The binder in this study covers a long stretch of an OmpR-family DNA-binding response regulator from Dermacoccaceae, a surface of helices, strands and loops that mixes nonpolar patches with charged side chains. It is a 91-residue minibinder made of an N-terminal loop and two helices. All structures and binding effects here are model predictions, not experimental findings.

Target: MKLLVLDRSGAVGPRLHASLENRGYEVDSTSESSIALWHSGIGNIDAVVICCDRPGLDDLAKVAELGGNPDRIPVVVLVAAADDTDVVRVLDAGADDLLCSPVSAREFDARLRAIVRRATPRAGPSLEVGTLRLEPQERRAWRDDHELELSPREFDLLEVFMRHPGRLLTREFLLDGVWDIAYLGRSNVVDQGVSHVRRKIDRPFGRDDLQTVRGAGYRLRAS

Starting binder: DEDITFEISKEEFLKFYLKQYNKYLKYYKFTEKQFKKVVKFYKKFKKKAKDEEDEEDVKFQEEFIKRMRLKLKQLQEFIKRHLKLIIKLLQ

The predicted pose of the binder on its target:
Amino acid sequence: MKLLVLDRSGAVGPRLHASLENRGYEVDSTSESSIALWHSGIGNIDAVVICCDRPGLDDLAKVAELGGNPDRIPVVVLVAAADDTDVVRVLDAGADDLLCSPVSAREFDARLRAIVRRATPRAGPSLEVGTLRLEPQERRAWRDDHELELSPREFDLLEVFMRHPGRLLTREFLLDGVWDIAYLGRSNVVDQGVSHVRRKIDRPFGRDDLQTVRGAGYRLRAS
Amino acid sequence: DEDITFEISKEEFLKFYLKQYNKYLKYYKFTEKQFKKVVKFYKKFKKKAKDEEDEEDVKFQEEFIKRMRLKLKQLQEFIKRHLKLIIKLLQ
């Protein structure tokens, strides 16, 4: 899960950043709301955490820009102080939650995970390709009636193939869709990932559905 | 567990933003390199395309190229604005 911390005051961002990294989040930080908006537009973050002492008009405007769209990235506001009017304004502007400091890291983590889960951008109907079935919301997959035990990365990789059945997917396309910025410069992660998925979806069942297209990439057979 | 606290020095904050700036500069350079590979593959594949399935794959690659072009443009804008923020903080 990838987070962007927007800290207009400059007081909180790096401490919150470190705390969230310790809890397993991939985190970026900025003090400029225009950077947060553009970052969300390139589609590499799952939620924005806005930190401020007390929510002002500029904060509310940015909440509205980030939170006013049904397909938008979830927004949580973390403040040092808020009265009942502030809470109403922030939530009415489109934030998914408002929390006052101090808040336990455990409570913050639980609320953030729940908000991101509810706003799951990959939520949708089950996917079926031949005898493969995948449930995006439950993160479960089957071959016929046999549930597949996939790692989180293997699941994401299989999902990309199942969303493009029969399509030639280059290594560059798969790298862009499945691996994050932390894997930059690692040359074989796609090939290793495909090999791992093959061992789970094809080999136990005597199938060859996930195919190598020499010199080009990979393809999941549509039938 | 521990409470989330709200204080950091301006110097610690600046160091953090410089690290993030360098990370995104590396990501831009990597993405640009991948984009060149995607364009090179597309040109070769398009010339060899023979049937309807190949033509559908050509169109798929064209859409991916459009997405990567937009991503590079957005990364350039992000990097420029982030550098301006760093310079402002140095004042």

Each candidate is compared with the working design, the best so far. Residues belong to the binder unless identified as the target's.

## Candidate 1: positions 2 and 60

What happens with E2->D in the loop and F60->W in helix 2?

Prediction: The calculation strongly disfavors the pair. Originally, E2 forms a backbone hydrogen bond with target A105, and F60 nestles against target H164, R167, L169 and F173. The candidate cannot be placed reliably, so its contacts are unknown. Tryptophan may be too bulky here. The starting binder stays.

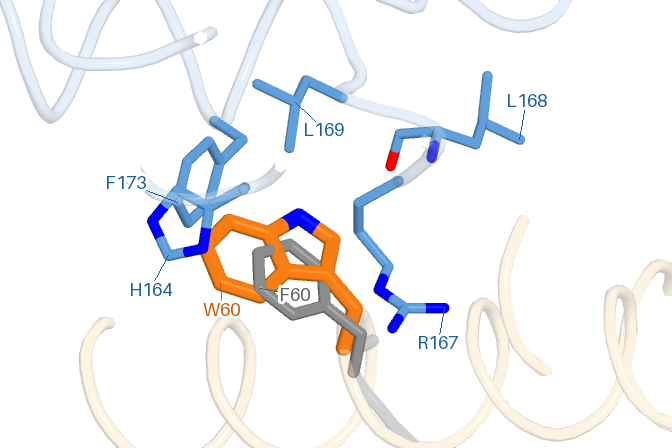
F60->W laid onto the earlier pose near target H164, R167, L169 and F173, with the old side chain gray, the new one orange and target residues blue. The close-ups each come from a single predicted structure, whose polar contacts are dashed; a bond that most other predictions lack is treated as absent in the text.

## Candidate 2: positions 6 and 8

How do the loop edits F6->K and I8->M fare?

Prediction: Together they are expected to enhance affinity. F6 lay against target V12, L78, V79 and S101, whereas lysine only grazes target R15. Methionine keeps isoleucine's contact with target P14 and trades target A11 for R15, while E2 gains a salt bridge to that arginine. The loop may settle better overall despite the lost aromatic packing. Both edits enter the working design.

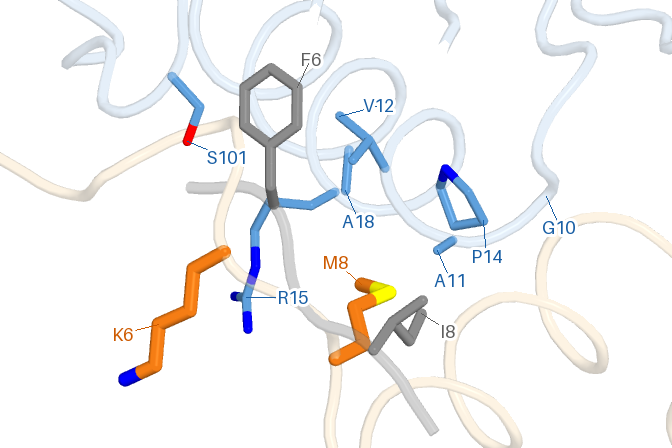
F6->K and I8->M near target V12, P14, R15 and S101.

## Candidate 3: positions 19 and 24

What do K19->R and Y24->F do in helix 1?

Prediction: Binding is predicted to stay about the same. Arginine keeps the positive charge but loses lysine's salt bridge to target E21. Position 24 only brushes target D28, with or without its hydroxyl. Neither edit is kept.

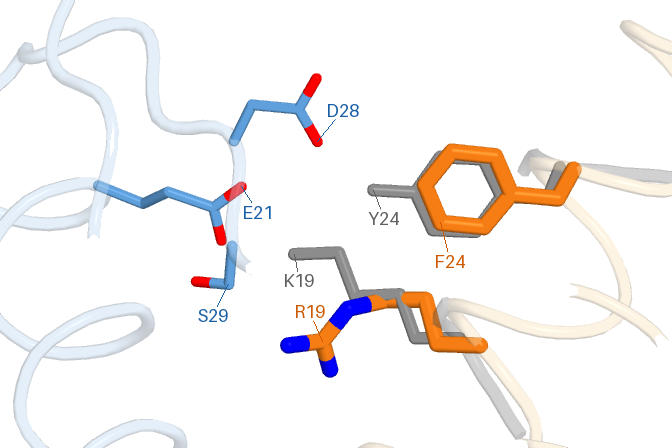
Y24->F and K19->R near target E21, D28 and S29.

## Candidate 4: positions 2 and 26

What if E2->D is paired with K26->R in helix 1?

Prediction: Little change in affinity is expected. The shorter aspartate loses the salt bridge to target R15 and the backbone bond to target A105. Either side chain at 26 just skims target L184. This tolerance points toward F60->W as the problem in candidate 1, although the loop has since changed. The working design stands.

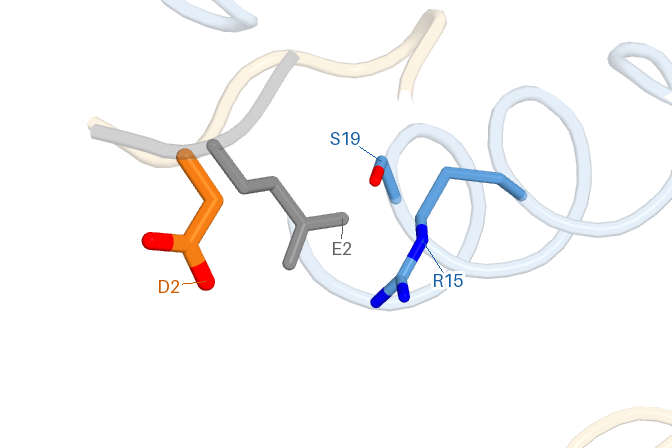
E2->D near target R15 and S19.

## Candidate 5: positions 41 and 70

How does the binder take F41->T in helix 1 and L70->V in helix 2?

Prediction: These edits are predicted to weaken binding sharply. F41 spans target L168, T170 and A216, but threonine hardly reaches T170. Valine likewise pulls back from target W38. Both side chains shrink, probably leaving nonpolar surface uncovered, and both are dropped.

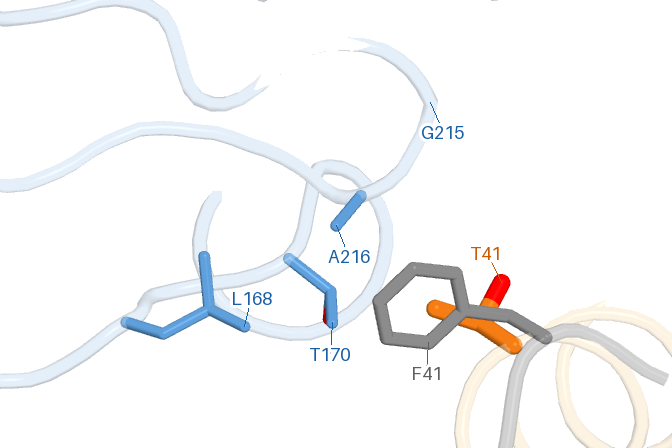
F41->T near target L168, T170 and A216.

## Candidate 6: positions 1 and 64

What follows from D1->L at the N-terminus and F64->Y in helix 2?

Prediction: The pair is disfavored by the calculation. Leucine cannot make D1's side-chain hydrogen bonds, and bonds to target S104 and R106 disappear, along with neighboring loop contacts. F64 rested on target E172, F173 and D176; tyrosine keeps the F173 packing and hydrogen bonds to D176 and the E172 backbone. Those gains apparently fall short, and neither edit stays.

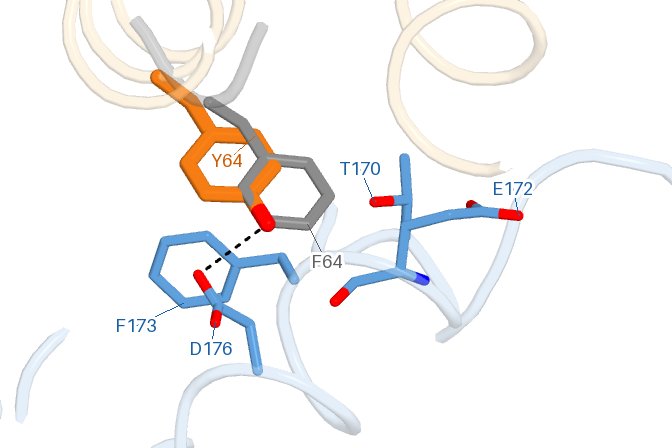
F64->Y near target E172, F173 and D176.

## Candidate 7: positions 56 and 67

What comes of two charge reversals in helix 2, E56->R and R67->D?

Prediction: They are expected to reduce affinity. E56 formed a salt bridge with target R167, and R67 with target D176. Now R56 lies against a like charge and D67 has no lasting partner. Lost charge pairing is the likely cost, and the edits are discarded.

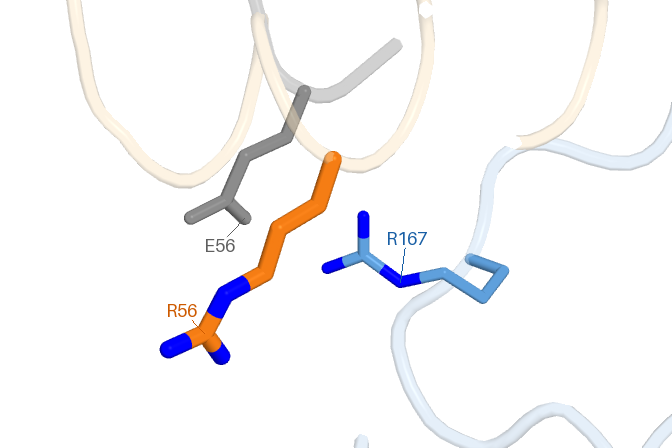
E56->R beside target R167.

## Candidate 8: positions 3 and 20

Where do D3->P in the loop and Q20->N in helix 1 lead?

Prediction: The calculation is roughly indifferent. Proline gives up D3's packing on target P102 and its hydrogen bond to the target V103 backbone, while I4 gains contacts with target S19 and L20. Position 20 has only glancing contact either way. Losses and gains may cancel, and nothing is carried forward.

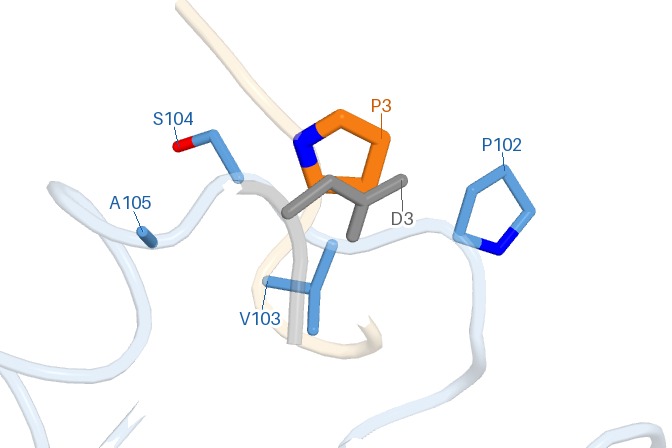
D3->P near target P102, V103, S104 and A105.

## Candidate 9: positions 74 and 81

What is the effect of Q74->L and R81->Y in helix 2?

Prediction: The pair is predicted to strengthen binding. Glutamine scarcely met target W38, whereas leucine packs against target I35. Tyrosine gives up arginine's salt bridge with target E32 and lies across target S29, T30 and S31. L70 also gains target I42, suggesting that the helix benefits from a more nonpolar face. Both edits join the working design.

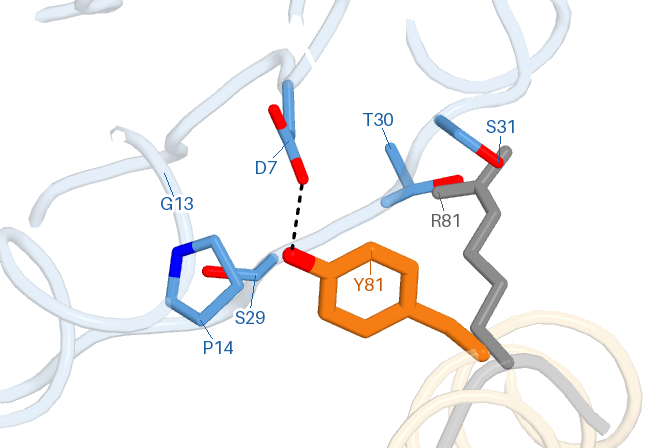
R81->Y near target S29, T30 and S31, with the old binder laid onto the new pose.

## Candidate 10: positions 64 and 77

How do F64->D and E77->W play out in helix 2?

Prediction: A large drop in affinity is expected. Aspartate loses the ring's packing and puts negative charge near the acidic target residues E172 and D176. Tryptophan replaces a hydrogen bond to target T30 with packing on target T30, E32 and I35. The loss at 64 plausibly dominates. Both edits are set aside.

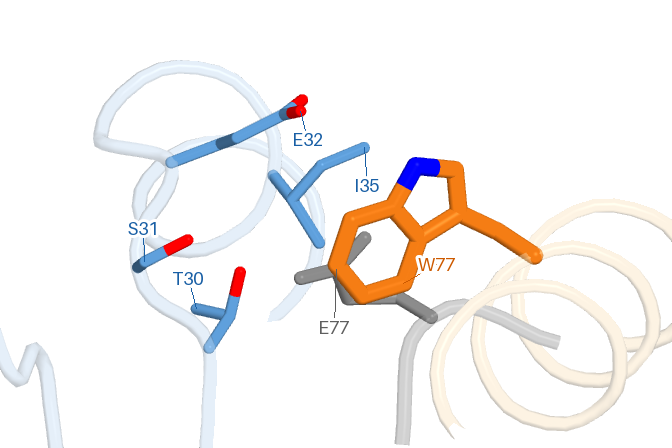
E77->W near target T30, E32 and I35.

## Candidate 11: positions 56 and 78

What about E56->I and F78->L, also in helix 2?

Prediction: No clear shift in binding is predicted. Isoleucine replaces the salt bridge to target R167 with simple packing. Leucine retains only a trace of F78's contact with target D28, S29, T30 and I35. The E56 bridge thus looks dispensable, so candidate 7 may have suffered from repulsion or from losing R67. The working design is unchanged.

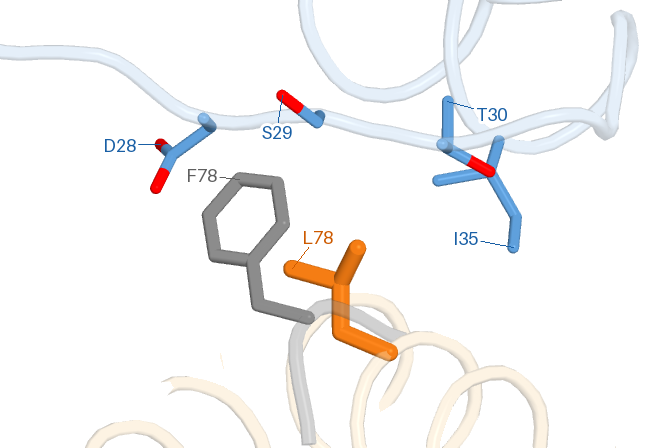
F78->L near target D28, S29, T30 and I35.

## Candidate 12: positions 26 and 37

What happens when helix 1 takes K26->E and K37->M?

Prediction: The edits are predicted to weaken binding. K26 had no persistent contact, and glutamate merely grazes target L184. Methionine loosens K37's packing on target E172. Removing positive charge near that glutamate could matter, though the contacts explain little. Neither edit is retained.

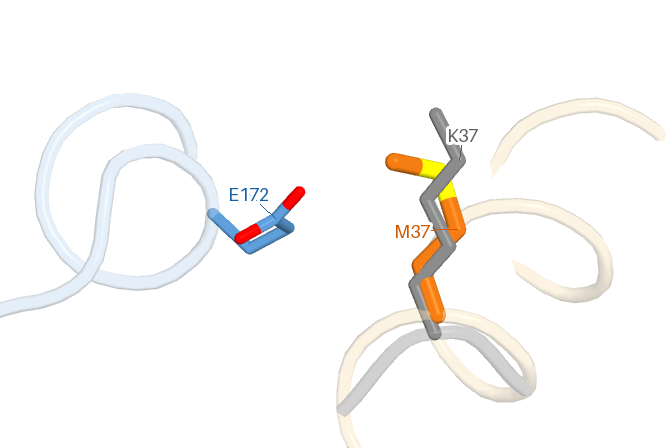
K37->M beside target E172.

## Candidate 13: positions 61 and 64

How do Q61->H and F64->L affect helix 2?

Prediction: This combination is heavily disfavored by the calculation. Histidine loses glutamine's hydrogen bond to the target L168 backbone. Leucine packs on target T170 instead of E172, F173 and D176, and D57 loses its hold on target R167 and L168. The disruption seems to spread along the helix, and the edits are dropped.

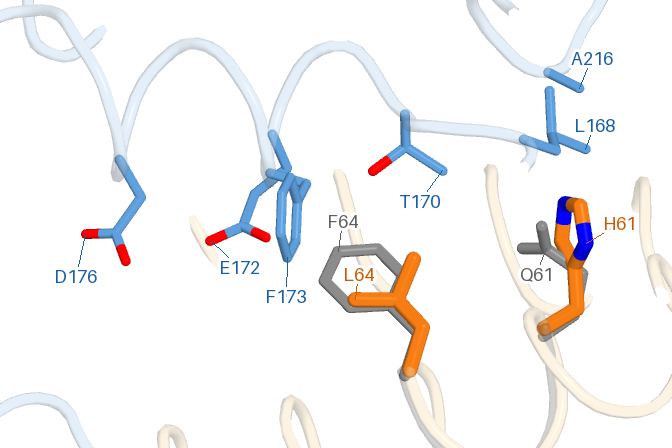
F64->L and Q61->H near target L168, T170, E172, F173 and D176.

## Candidate 14: positions 8 and 70

What results from M8->S in the loop and L70->K in helix 2?

Prediction: Affinity is expected to hold roughly steady. Serine trades packing on target A18 for contact with target P14 and a backbone bond to target A11. Lysine loses most of leucine's contact with target W38 and I42. New hydrogen bonds from E7 and Y81 may compensate. The working design keeps M8 and L70.

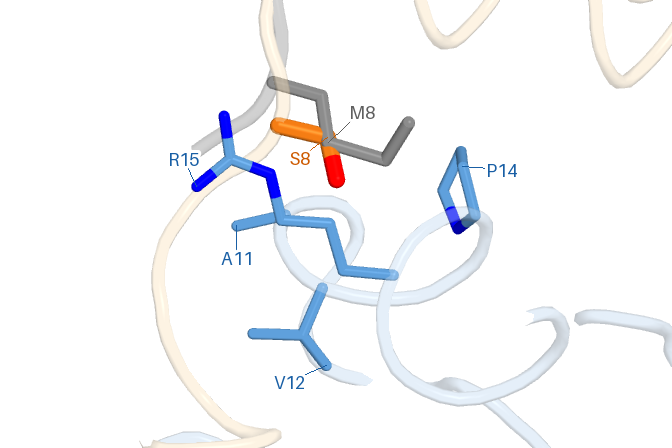
M8->S near target A11, P14 and R15, with the old binder laid onto the new pose.

## Candidate 15: positions 3 and 84

What if D3->P is combined with K84->R in helix 2?

Prediction: The calculation favors the pair. Proline again loses the bond to target V103 and makes only light contact. Arginine hydrogen bonds to target S31, where lysine had no stable partner, and Y27 and K71 gain packing around target I181 to L184. Arginine's reach may help, but no candidate isolates it. Both edits are carried forward.

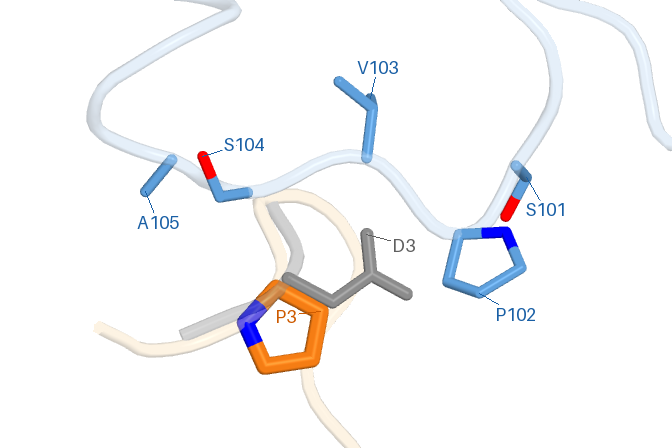
D3->P near target P102, V103, S104 and A105.

## Candidate 16: positions 13 and 70

How do F13->L in helix 1 and L70->M in helix 2 fare?

Prediction: Reduced affinity is expected. F13 covers target P14 and R15, while leucine covers only P14, and E7 loses its salt bridge to target R15. Methionine leaves L70's current partners, target L37 and S40, and just brushes W38. Since position 70 tolerated lysine, the missing ring is the likelier cause. Neither edit stays.

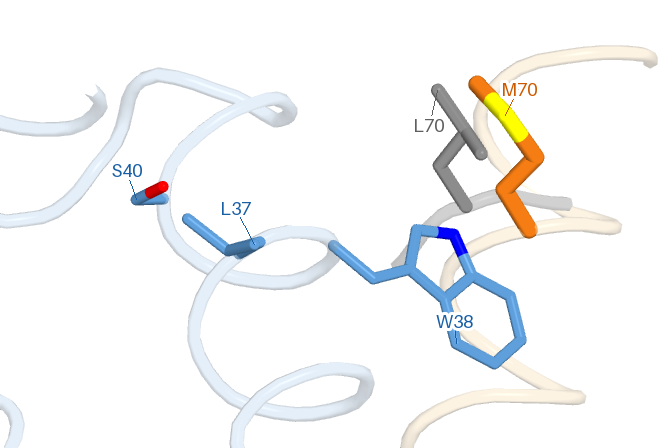
L70->M near target L37, W38 and S40.

## Candidate 17: positions 16 and 64

What do F16->H in helix 1 and F64->Y do together?

Prediction: Binding is predicted to weaken greatly. The smaller, more polar histidine keeps contact with target H17 and A18 but loses E21. Tyrosine again hydrogen bonds to target D176, yet no longer packs on E172. Either edit could be responsible, and both are discarded.

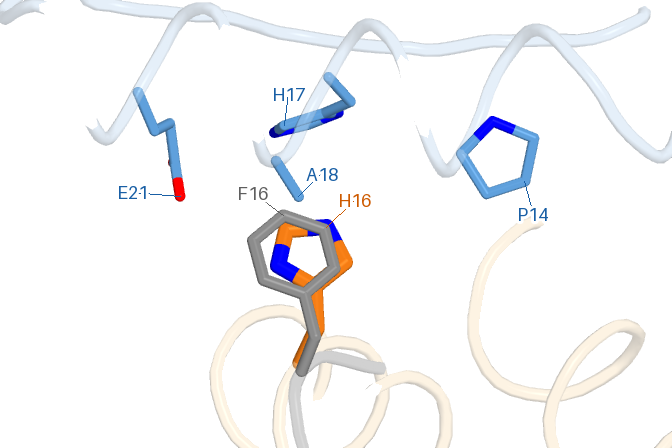
F16->H near target P14, H17, A18 and E21.

## The final design

Candidate 15 is the best overall, carrying D3->P, F6->K, I8->M, Q74->L, R81->Y and K84->R. The calculation strongly favors it over the starting binder and is confident in its interface.

Final binder: DEPITKEMSKEEFLKFYLKQYNKYLKYYKFTEKQFKKVVKFYKKFKKKAKDEEDEEDVKFQEEFIKRMRLKLKLLQEFIKYHLRLIIKLLQ

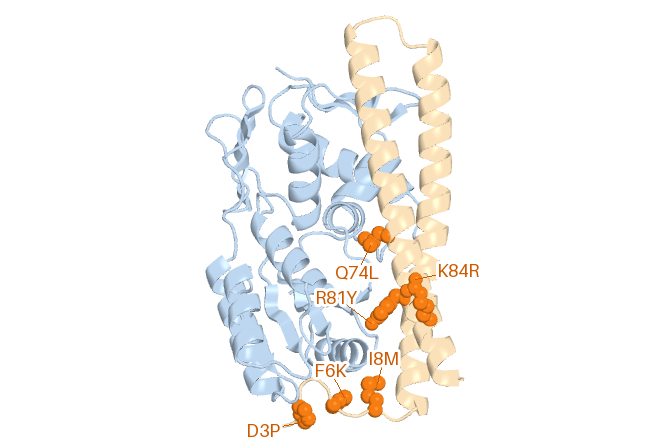
The final complex, with the target pale blue, the binder pale orange and side chains that differ from the start as orange spheres.

## What the target wants

The predictions favor a core of phenylalanines: F41 against target T170 and A216, F60 against target H164, R167, L169 and F173, and F64 against target E172, F173 and D176. Every candidate that altered one was disfavored, although each carried a second edit. F13 and F16, along target P14 to E21, follow the same pattern.

Around that core, the models support complementary charges, with D57 facing target R167 and R219, and R67 and K71 facing target D176. Farther along helix 2, they favor nonpolar L74 near target W38 and I42, aromatic Y81 over target S29 and T30, and R84 donating a hydrogen bond to target S31. The loop appears more forgiving, with I4 supplying nonpolar packing and a backbone bond to target V103.

The predictions argue against resizing the core rings, making them more polar, or placing like charges across the interface.